Scientist: The target is a bacterial toxin, and the binder is a nanobody.

Target: MIANLLEVNQIKLSIQSKKNEVINFLEKLNAILCDNDFNADTDIILIRKKKKKEEEPFSTPYTLLDLDYDVSDVINRLKELTLEEYAETLIDKDDLNPPLLFVFGKELKEKQIYVKVKVKGNRRKHVLCVSFHYAKEKMSFPYA

Starting nanobody: EVQLVESGGGLVQAGGSLRLSCVASGITLEDAYVAWYRQPPGNERDWVATIYRELTFYADSVKGRFTVSRDNAKNTLYLQMNSLEPEDTATYYCWDFSGDIWGQGTLVTVSS

Co-folded model of the target and the binder:
Amino acid sequence: MIANLLEVNQIKLSIQSKKNEVINFLEKLNAILCDNDFNADTDIILIRKKKKKEEEPFSTPYTLLDLDYDVSDVINRLKELTLEEYAETLIDKDDLNPPLLFVFGKELKEKQIYVKVKVKGNRRKHVLCVSFHYAKEKMSFPYA
Amino acid sequence: EVQLVESGGGLVQAGGSLRLSCVASGITLEDAYVAWYRQPPGNERDWVATIYRELTFYADSVKGRFTVSRDNAKNTLYLQMNSLEPEDTATYYCWDFSGDIWGQGTLVTVSS
């Protein structure tokens, strides 16, 4: 539980971004990932959060190992994201700068990958990929 | 074309208050994801506060002292700064996420 609760008294804050907001986010995401000067060591951070044993199959470390993915594979999947794959927008209670995390679902080999991502920085922007793991529950896509 | 114009900066003594304004054109602030940042002399820009729809968010350093708000009829973003400290001395900018547009900034100097 965060000491600084948001104005809405919810444990998990979820909103639905407008189509143009999702499109704008994807444009910013791809502007970073497709830049001729893109450097994977500085311009993307992939959070490898471990989970409890019963939820381990839905963790980023497990998913990457099971897929045999490195960071370049994750980058390629992020470049492929579309408006139709958008699921929801979450308030990032751990990092309010910026506060919005965009959630997408990507189909791979009959499984869905839960992708949670934001763009950070003001001068040199970078991608923060907070989640890239098998979805625990079937995802819904408001613009599909 | 999106434009953001900050105003309201000035010299104020510690413990005082100021209200900054950011007048927007080319976007409708009611629908926008907009923020205040500040740049202390010789330092990087630091996030201060964000407003998006009815949600507001604050950096820990300003929580309880600063309030971000919006007047939709005037298409203007405000930052009310109370209990000012010398460490609040900075150039304050408003920023639009969608267009990645910054204003020119307004200088706030807090004297001890």
């Amino acid at each position: 539980m965060i000491a600084n609760l948001l104005e809405v008294n919810q444990i998990k804050l979820s909103i639905q971004s407008k189509k143009n907001e999702v499109i704008n986010f994807l444009e910013k995401l791809n502007a970073i990932l497709c830049d001729n000067d893109f450097n994977a060591d500085t311009d993307i951070i992939l959070i490898r959060k471990k989970k409890k044993k019963e939820e381990e199959p839905f963790s980023t470390p497990y998913t990457l190992l099971d897929l045999d993915y490195d960071v370049s594979d994750v980058i390629n999947r992020l470049k492929e994201l579309t408006l139709e794959e958008y699921a929801e927008t979450l308030i990032d209670k751990d990092d309010l700068n910026p506060p919005l995390l965009f959630v997408f679902g990507k189909e791979l080999k009959e499984k869905q990958i839960y992708v949670k991502v934001k763009v950070k920085g003001n001068r040199r922007k970078h991608v923060l990929c907070v989640s890239f793991h098998y979805a625990k529950e079937k995802m819904s896509f408001p613009y599909a | 074309e999106v434009q953001l114009v900050e105003s309201g900066g000035g010299l104020v003594q510690a413990g005082g208050s100021l209200r900054l304004s950011c007048v927007a054109s080319g976007i409708t602030l009611e629908d926008a994801y907009v923020a205040w940042y500040r740049q202390p002399p010789g330092n990087e820009r630091d996030w201060v506060a964000t407003i998006y729809r009815e949600l507001t968010f604050y950096a820990d350093s300003v929580k309880g002292r600063f309030t971000v708000s919006r007047d939709n009829a005037k298409n203007t973003l405000y930052l009310q700064m109370n209990s000012l400290e010398p460490e609040d001395t900075a150039t304050y900018y408003c920023w639009d996420f969608s267009g990645d547009i910054w204003g020119q900034g307004t200088l706030v100097t807090v004297s001890s």

Where do they meet?

Colleague: Around the toxin's helix bearing Glu21 and Lys28, and its stretch from Leu96 to Leu100. Numbering is sequential along each chain, not by an antibody scheme. All structures and outcomes here are computed predictions, not measurements.

Scientist: Binder Leu55, in CDR2, grazes target Ile91. How would L55E change engagement?

Colleague: It greatly weakens predicted engagement, leaving no reliable pose. A charge may be unwelcome beside that hydrophobic surface.

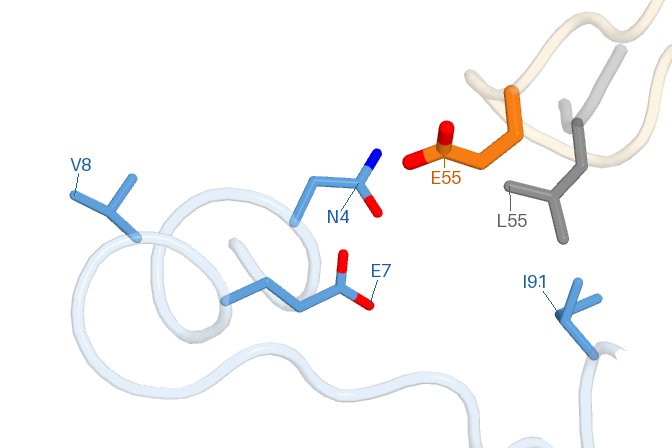
L55E near target Val8 and Ile91, with the old side chain gray, the new one orange and target residues blue. These views use one predicted model apiece and draw its polar contacts as dashes; only those that persist from model to model count as bonds in the text.

Scientist: Binder Asp31, in CDR1, forms a salt bridge with target Lys18. Is D31E tighter, looser or the same?

Colleague: Far looser in the prediction, with no dependable placement. The charge is retained, so the contacts offer no clear explanation.

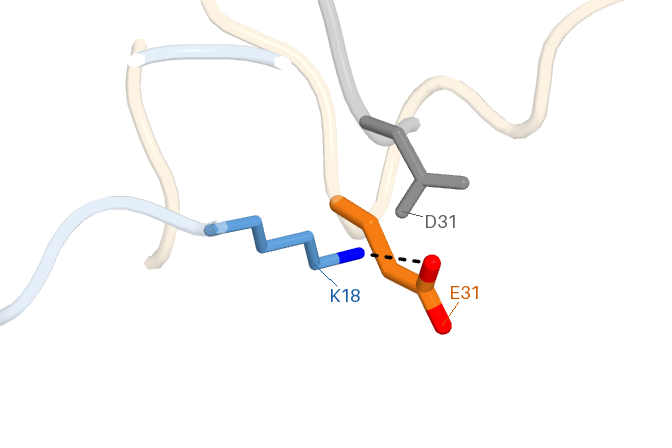
D31E beside target Lys18.

Scientist: Binder Phe97, in CDR3, rests against target Lys28 and hydrogen-bonds to it through the backbone. Should F97D enhance or reduce affinity?

Colleague: It is expected to enhance it, and this candidate becomes the template for further edits. Asp97 keeps the backbone bond, adds a salt bridge to Lys28 and hydrogen-bonds to target Asn24. Binder Glu44 also pairs with target Arg123. These polar links plausibly outweigh the lost packing.

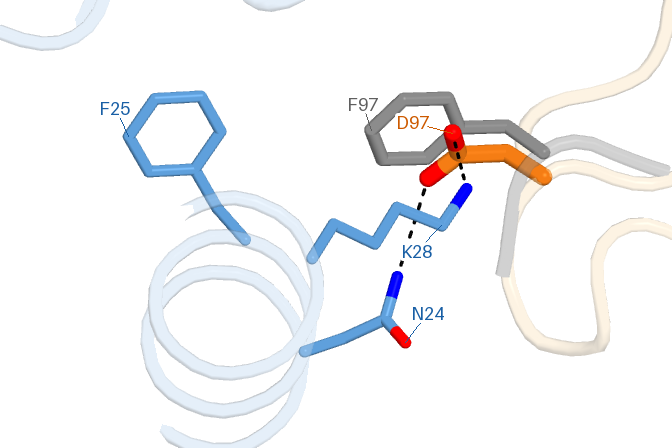
F97D with target Asn24, Phe25 and Lys28.

Scientist: Binder Tyr52, in CDR2, nestles against target Ile15, Glu21 and Leu100, hydrogen-bonding to Glu21. Is Y52R an upgrade?

Colleague: No, a large predicted downgrade, without a credible pose. Arginine could complement the glutamate, but probably cannot replace a ring between hydrophobic neighbors.

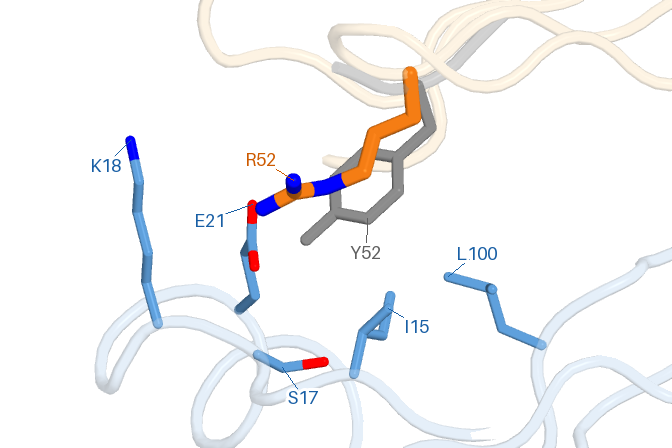
Y52R laid onto the earlier pose, with target Ile15, Glu21 and Leu100.

Scientist: Binder Phe57, also in CDR2, lies against target Ile91 and Pro99. Would F57M leave binding unaffected?

Colleague: No, predicted binding drops sharply and the pose becomes uncertain. Methionine is hydrophobic too, so the ring's shape and rigidity may matter.

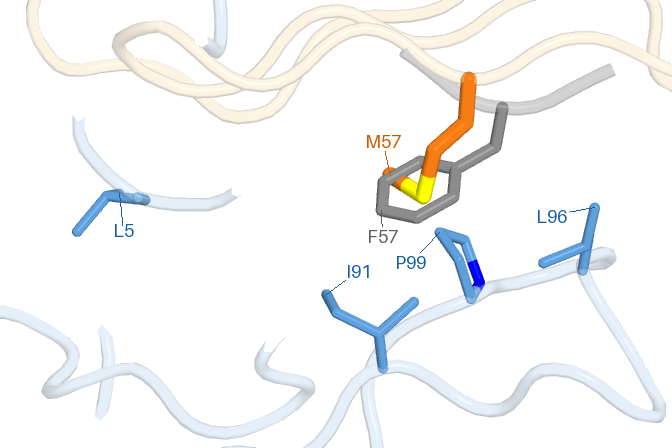
F57M with target Ile91, Leu96 and Pro99.

Scientist: In the F97D template, binder Asp31 still pairs with target Lys18. Is binding preserved with D31E here?

Colleague: Yes, essentially preserved in the model, and the template stays. Glu31 keeps the salt bridge. Binder Phe57 gains contact with target Leu96, while binder Glu44 loses target Arg123. The same edit can evidently fare differently on different templates.

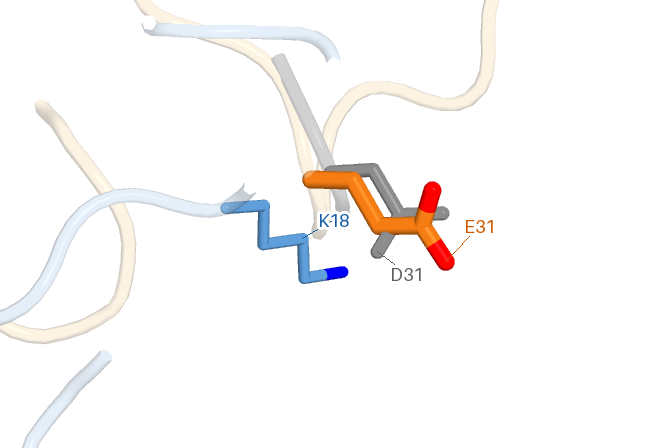
D31E and target Lys18.

Scientist: Binder Tyr33, in CDR1, leans on target Pro99 and Leu100. How would Y33H change engagement?

Colleague: Predicted engagement is about unchanged, so tyrosine stays. His33 only brushes target Pro98, Pro99 and Leu100, and binder Trp102 loses contact with target Asn122. A smaller ring seems sufficient here.

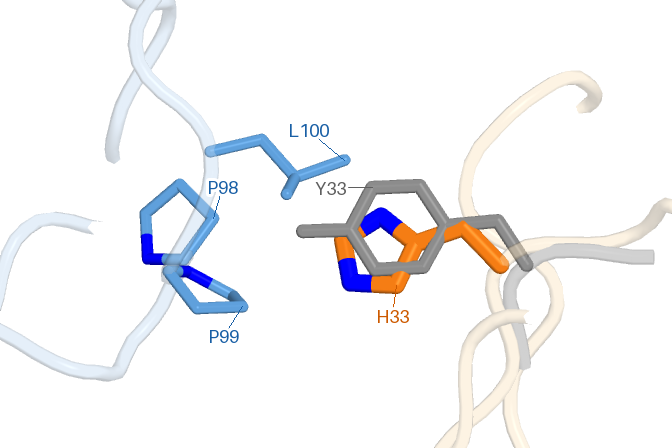
Y33H with target Pro98, Pro99 and Leu100.

Scientist: D31W replaces the binder aspartate paired with target Lys18. What is the verdict: tighter, looser or the same?

Colleague: Looser, as modelled. Trp31 lies against the lysine without a salt bridge. Its bulk may suit this polar spot poorly.

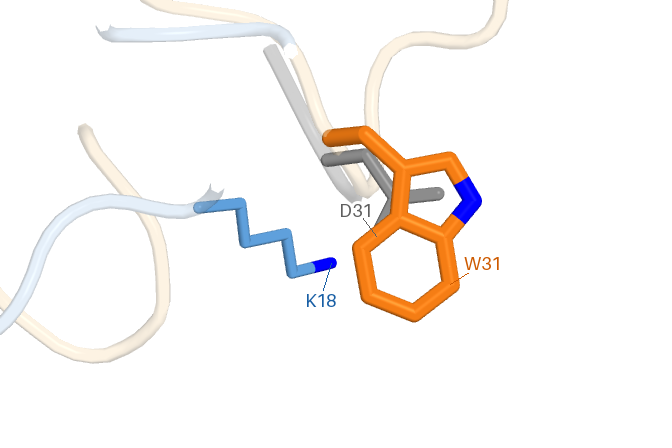
D31W beside target Lys18.

Scientist: F57P replaces the binder ring touching target Ile91 and Pro99. Is it expected to enhance or reduce affinity?

Colleague: Expected to reduce it greatly, and no trustworthy pose emerges. Like methionine, proline lacks the aromatic surface, and it may also distort the backbone.

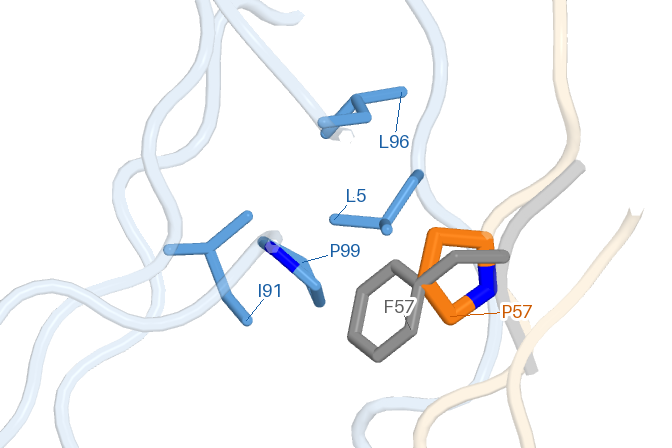
F57P with target Ile91, Leu96 and Pro99.

Scientist: Binder Thr56, in CDR2, has no consistent target contact. Is T56V an upgrade?

Colleague: Yes, a predicted upgrade, making T56V/F97D the template. Val56 presses against target Leu5 and Glu7, and its backbone hydrogen-bonds to that of target Leu6. Binder Ile51 also reaches Leu5, though binder Glu44 loses its bridge to target Arg123. Swapping a hydroxyl for a methyl likely helps the toxin's N-terminal segment settle alongside CDR2.

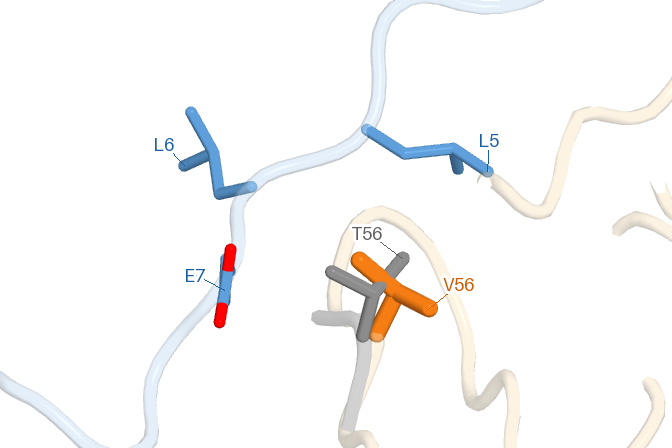
T56V with target Leu5, Leu6 and Glu7.

Scientist: Binder Leu55 now touches target Val8. Is it true that L55Y leaves binding unaffected?

Colleague: Yes, essentially unaffected in the prediction, so leucine stays. Tyr55 meets target Leu6, Ile11 and Ile15, and binder Glu44 regains target Arg123. One set of hydrophobic contacts appears to substitute for another.

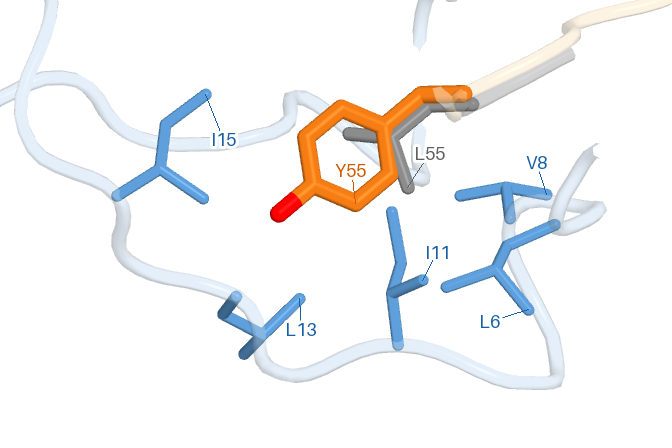
L55Y with target Leu6, Val8, Ile11 and Ile15.

Scientist: Binder Glu54, in CDR2, hydrogen-bonds to target Leu6, backbone to backbone. Is binding preserved with E54W?

Colleague: Yes, computed binding is about the same, and the template stands. Trp54 keeps that bond, which presumably depends little on the side chain.

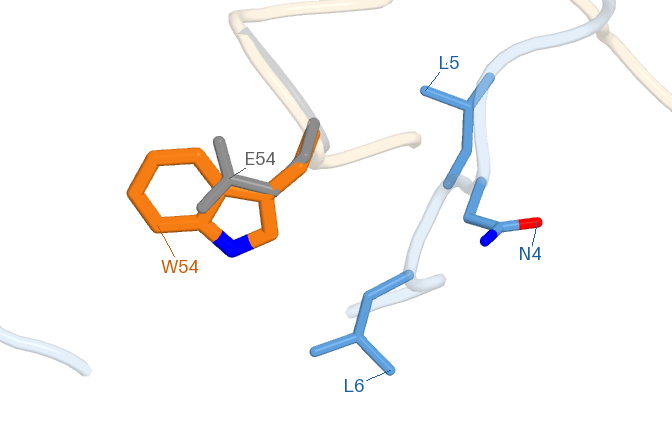
E54W with target Asn4, Leu5 and Leu6.

Scientist: Binder Asp97 holds target Lys28 by a salt bridge and a backbone hydrogen bond. How would D97H change engagement?

Colleague: It weakens modelled engagement. His97 retains only the backbone bond, apparently giving up the charge pair with nothing in return.

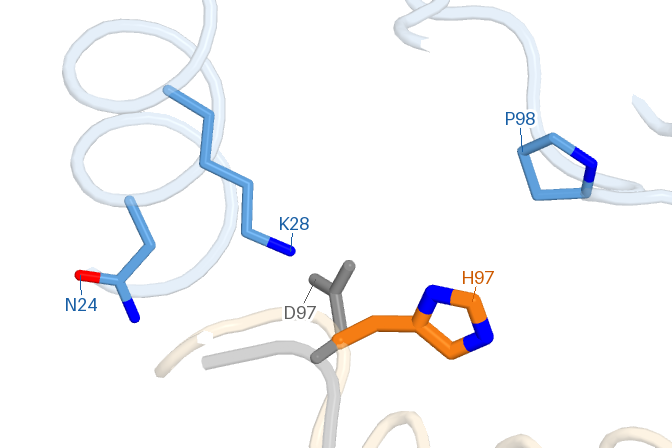
D97H with target Asn24, Lys28 and Pro98.

Scientist: D31N puts an amide where the binder's aspartate pairs with target Lys18. Tighter, looser or the same?

Colleague: About the same by prediction, and aspartate stays. Asn31 only skims target Lys18 and Glu21. The salt bridge therefore seems dispensable, suggesting that tryptophan's problem is more than lost charge.

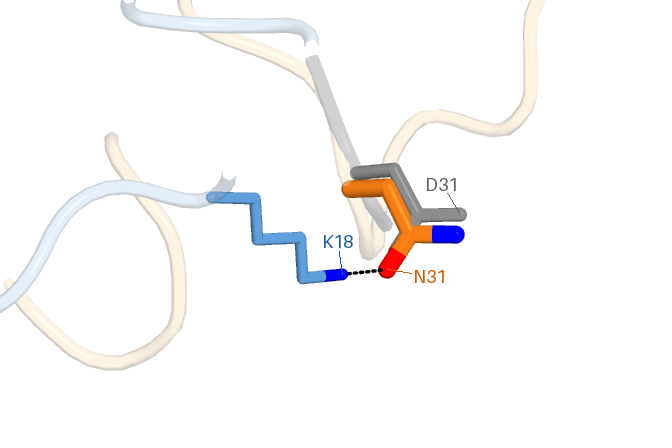
D31N beside target Lys18.

Scientist: Binder Glu54 still meets target Leu6 through the backbone. Should E54F enhance or reduce affinity?

Colleague: It is expected to do neither, so it is not carried forward. Phe54 keeps the bond, and binder Arg70 gains contact with target Ala3. Again, the backbone seems to be what counts.

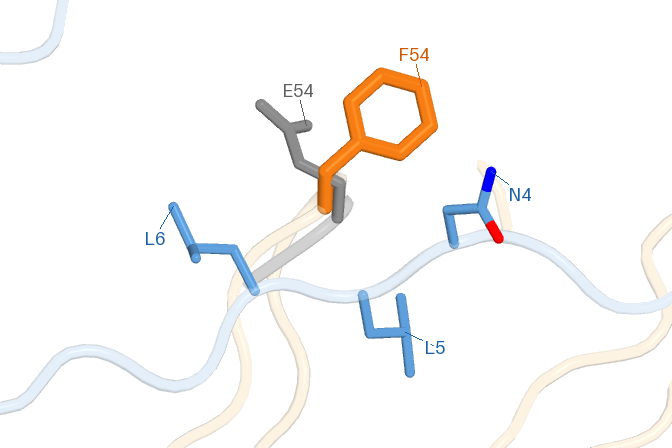
E54F with target Asn4, Leu5 and Leu6.

Scientist: D97Y replaces the binder aspartate that has a salt bridge and backbone bond to target Lys28. Is it an upgrade?

Colleague: Yes, a predicted upgrade, and the new template. Tyr97 keeps the backbone bond and lies along Lys28. The backbone of binder Ser98 bonds to target Asn24 and Lys28, and binder Arg70 touches target Ala3. Together these may outweigh the salt bridge. A ring alone cannot explain it, since phenylalanine trails aspartate in the starting context. The hydroxyl or the changed template may matter.

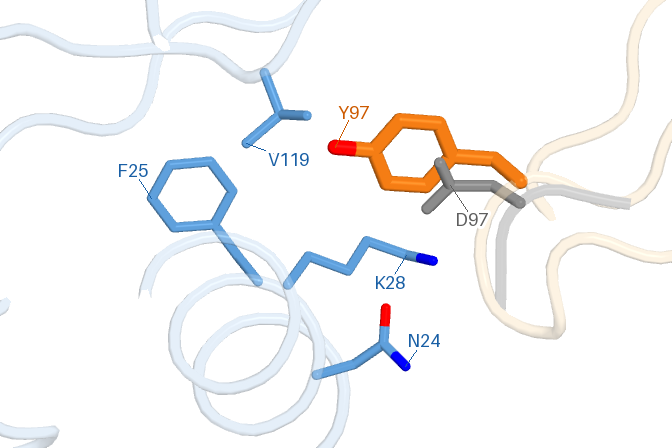
D97Y with target Asn24, Phe25, Lys28 and Val119.

Scientist: Which candidate is best overall?

Colleague: The one carrying T56V/F97Y relative to the start. It is predicted to be far better than the starting nanobody, with a confidently modelled interface.

Final nanobody: EVQLVESGGGLVQAGGSLRLSCVASGITLEDAYVAWYRQPPGNERDWVATIYRELVFYADSVKGRFTVSRDNAKNTLYLQMNSLEPEDTATYYCWDYSGDIWGQGTLVTVSS

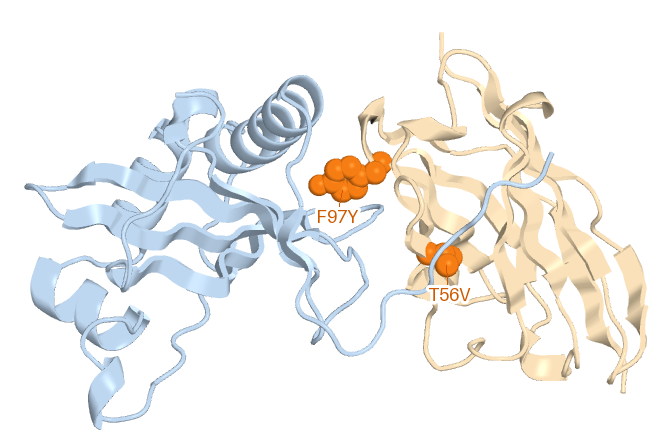
The final complex, with the target pale blue, the binder pale orange and the T56V/F97Y side chains as orange spheres.

Scientist: What does this target want from a binder?

Colleague: The predictions favor an aromatic core in CDR2, with binder Tyr52 against target Ile15, Glu21 and Leu100, and binder Phe57 against target Ile91 and Pro99. Alongside it, they favor valine at binder position 56, meeting the toxin's N-terminal segment, and leucine or tyrosine at 55. Binder position 97 does best with tyrosine against target Lys28, ahead of aspartate.

Other binder positions look more permissive: 54 accepts large rings, 33 accepts histidine, and 31 accepts asparagine, though glutamate there depends on the template. The predictions argue against arginine at 52, glutamate at 55, methionine or proline at 57, tryptophan at 31 and histidine at 97.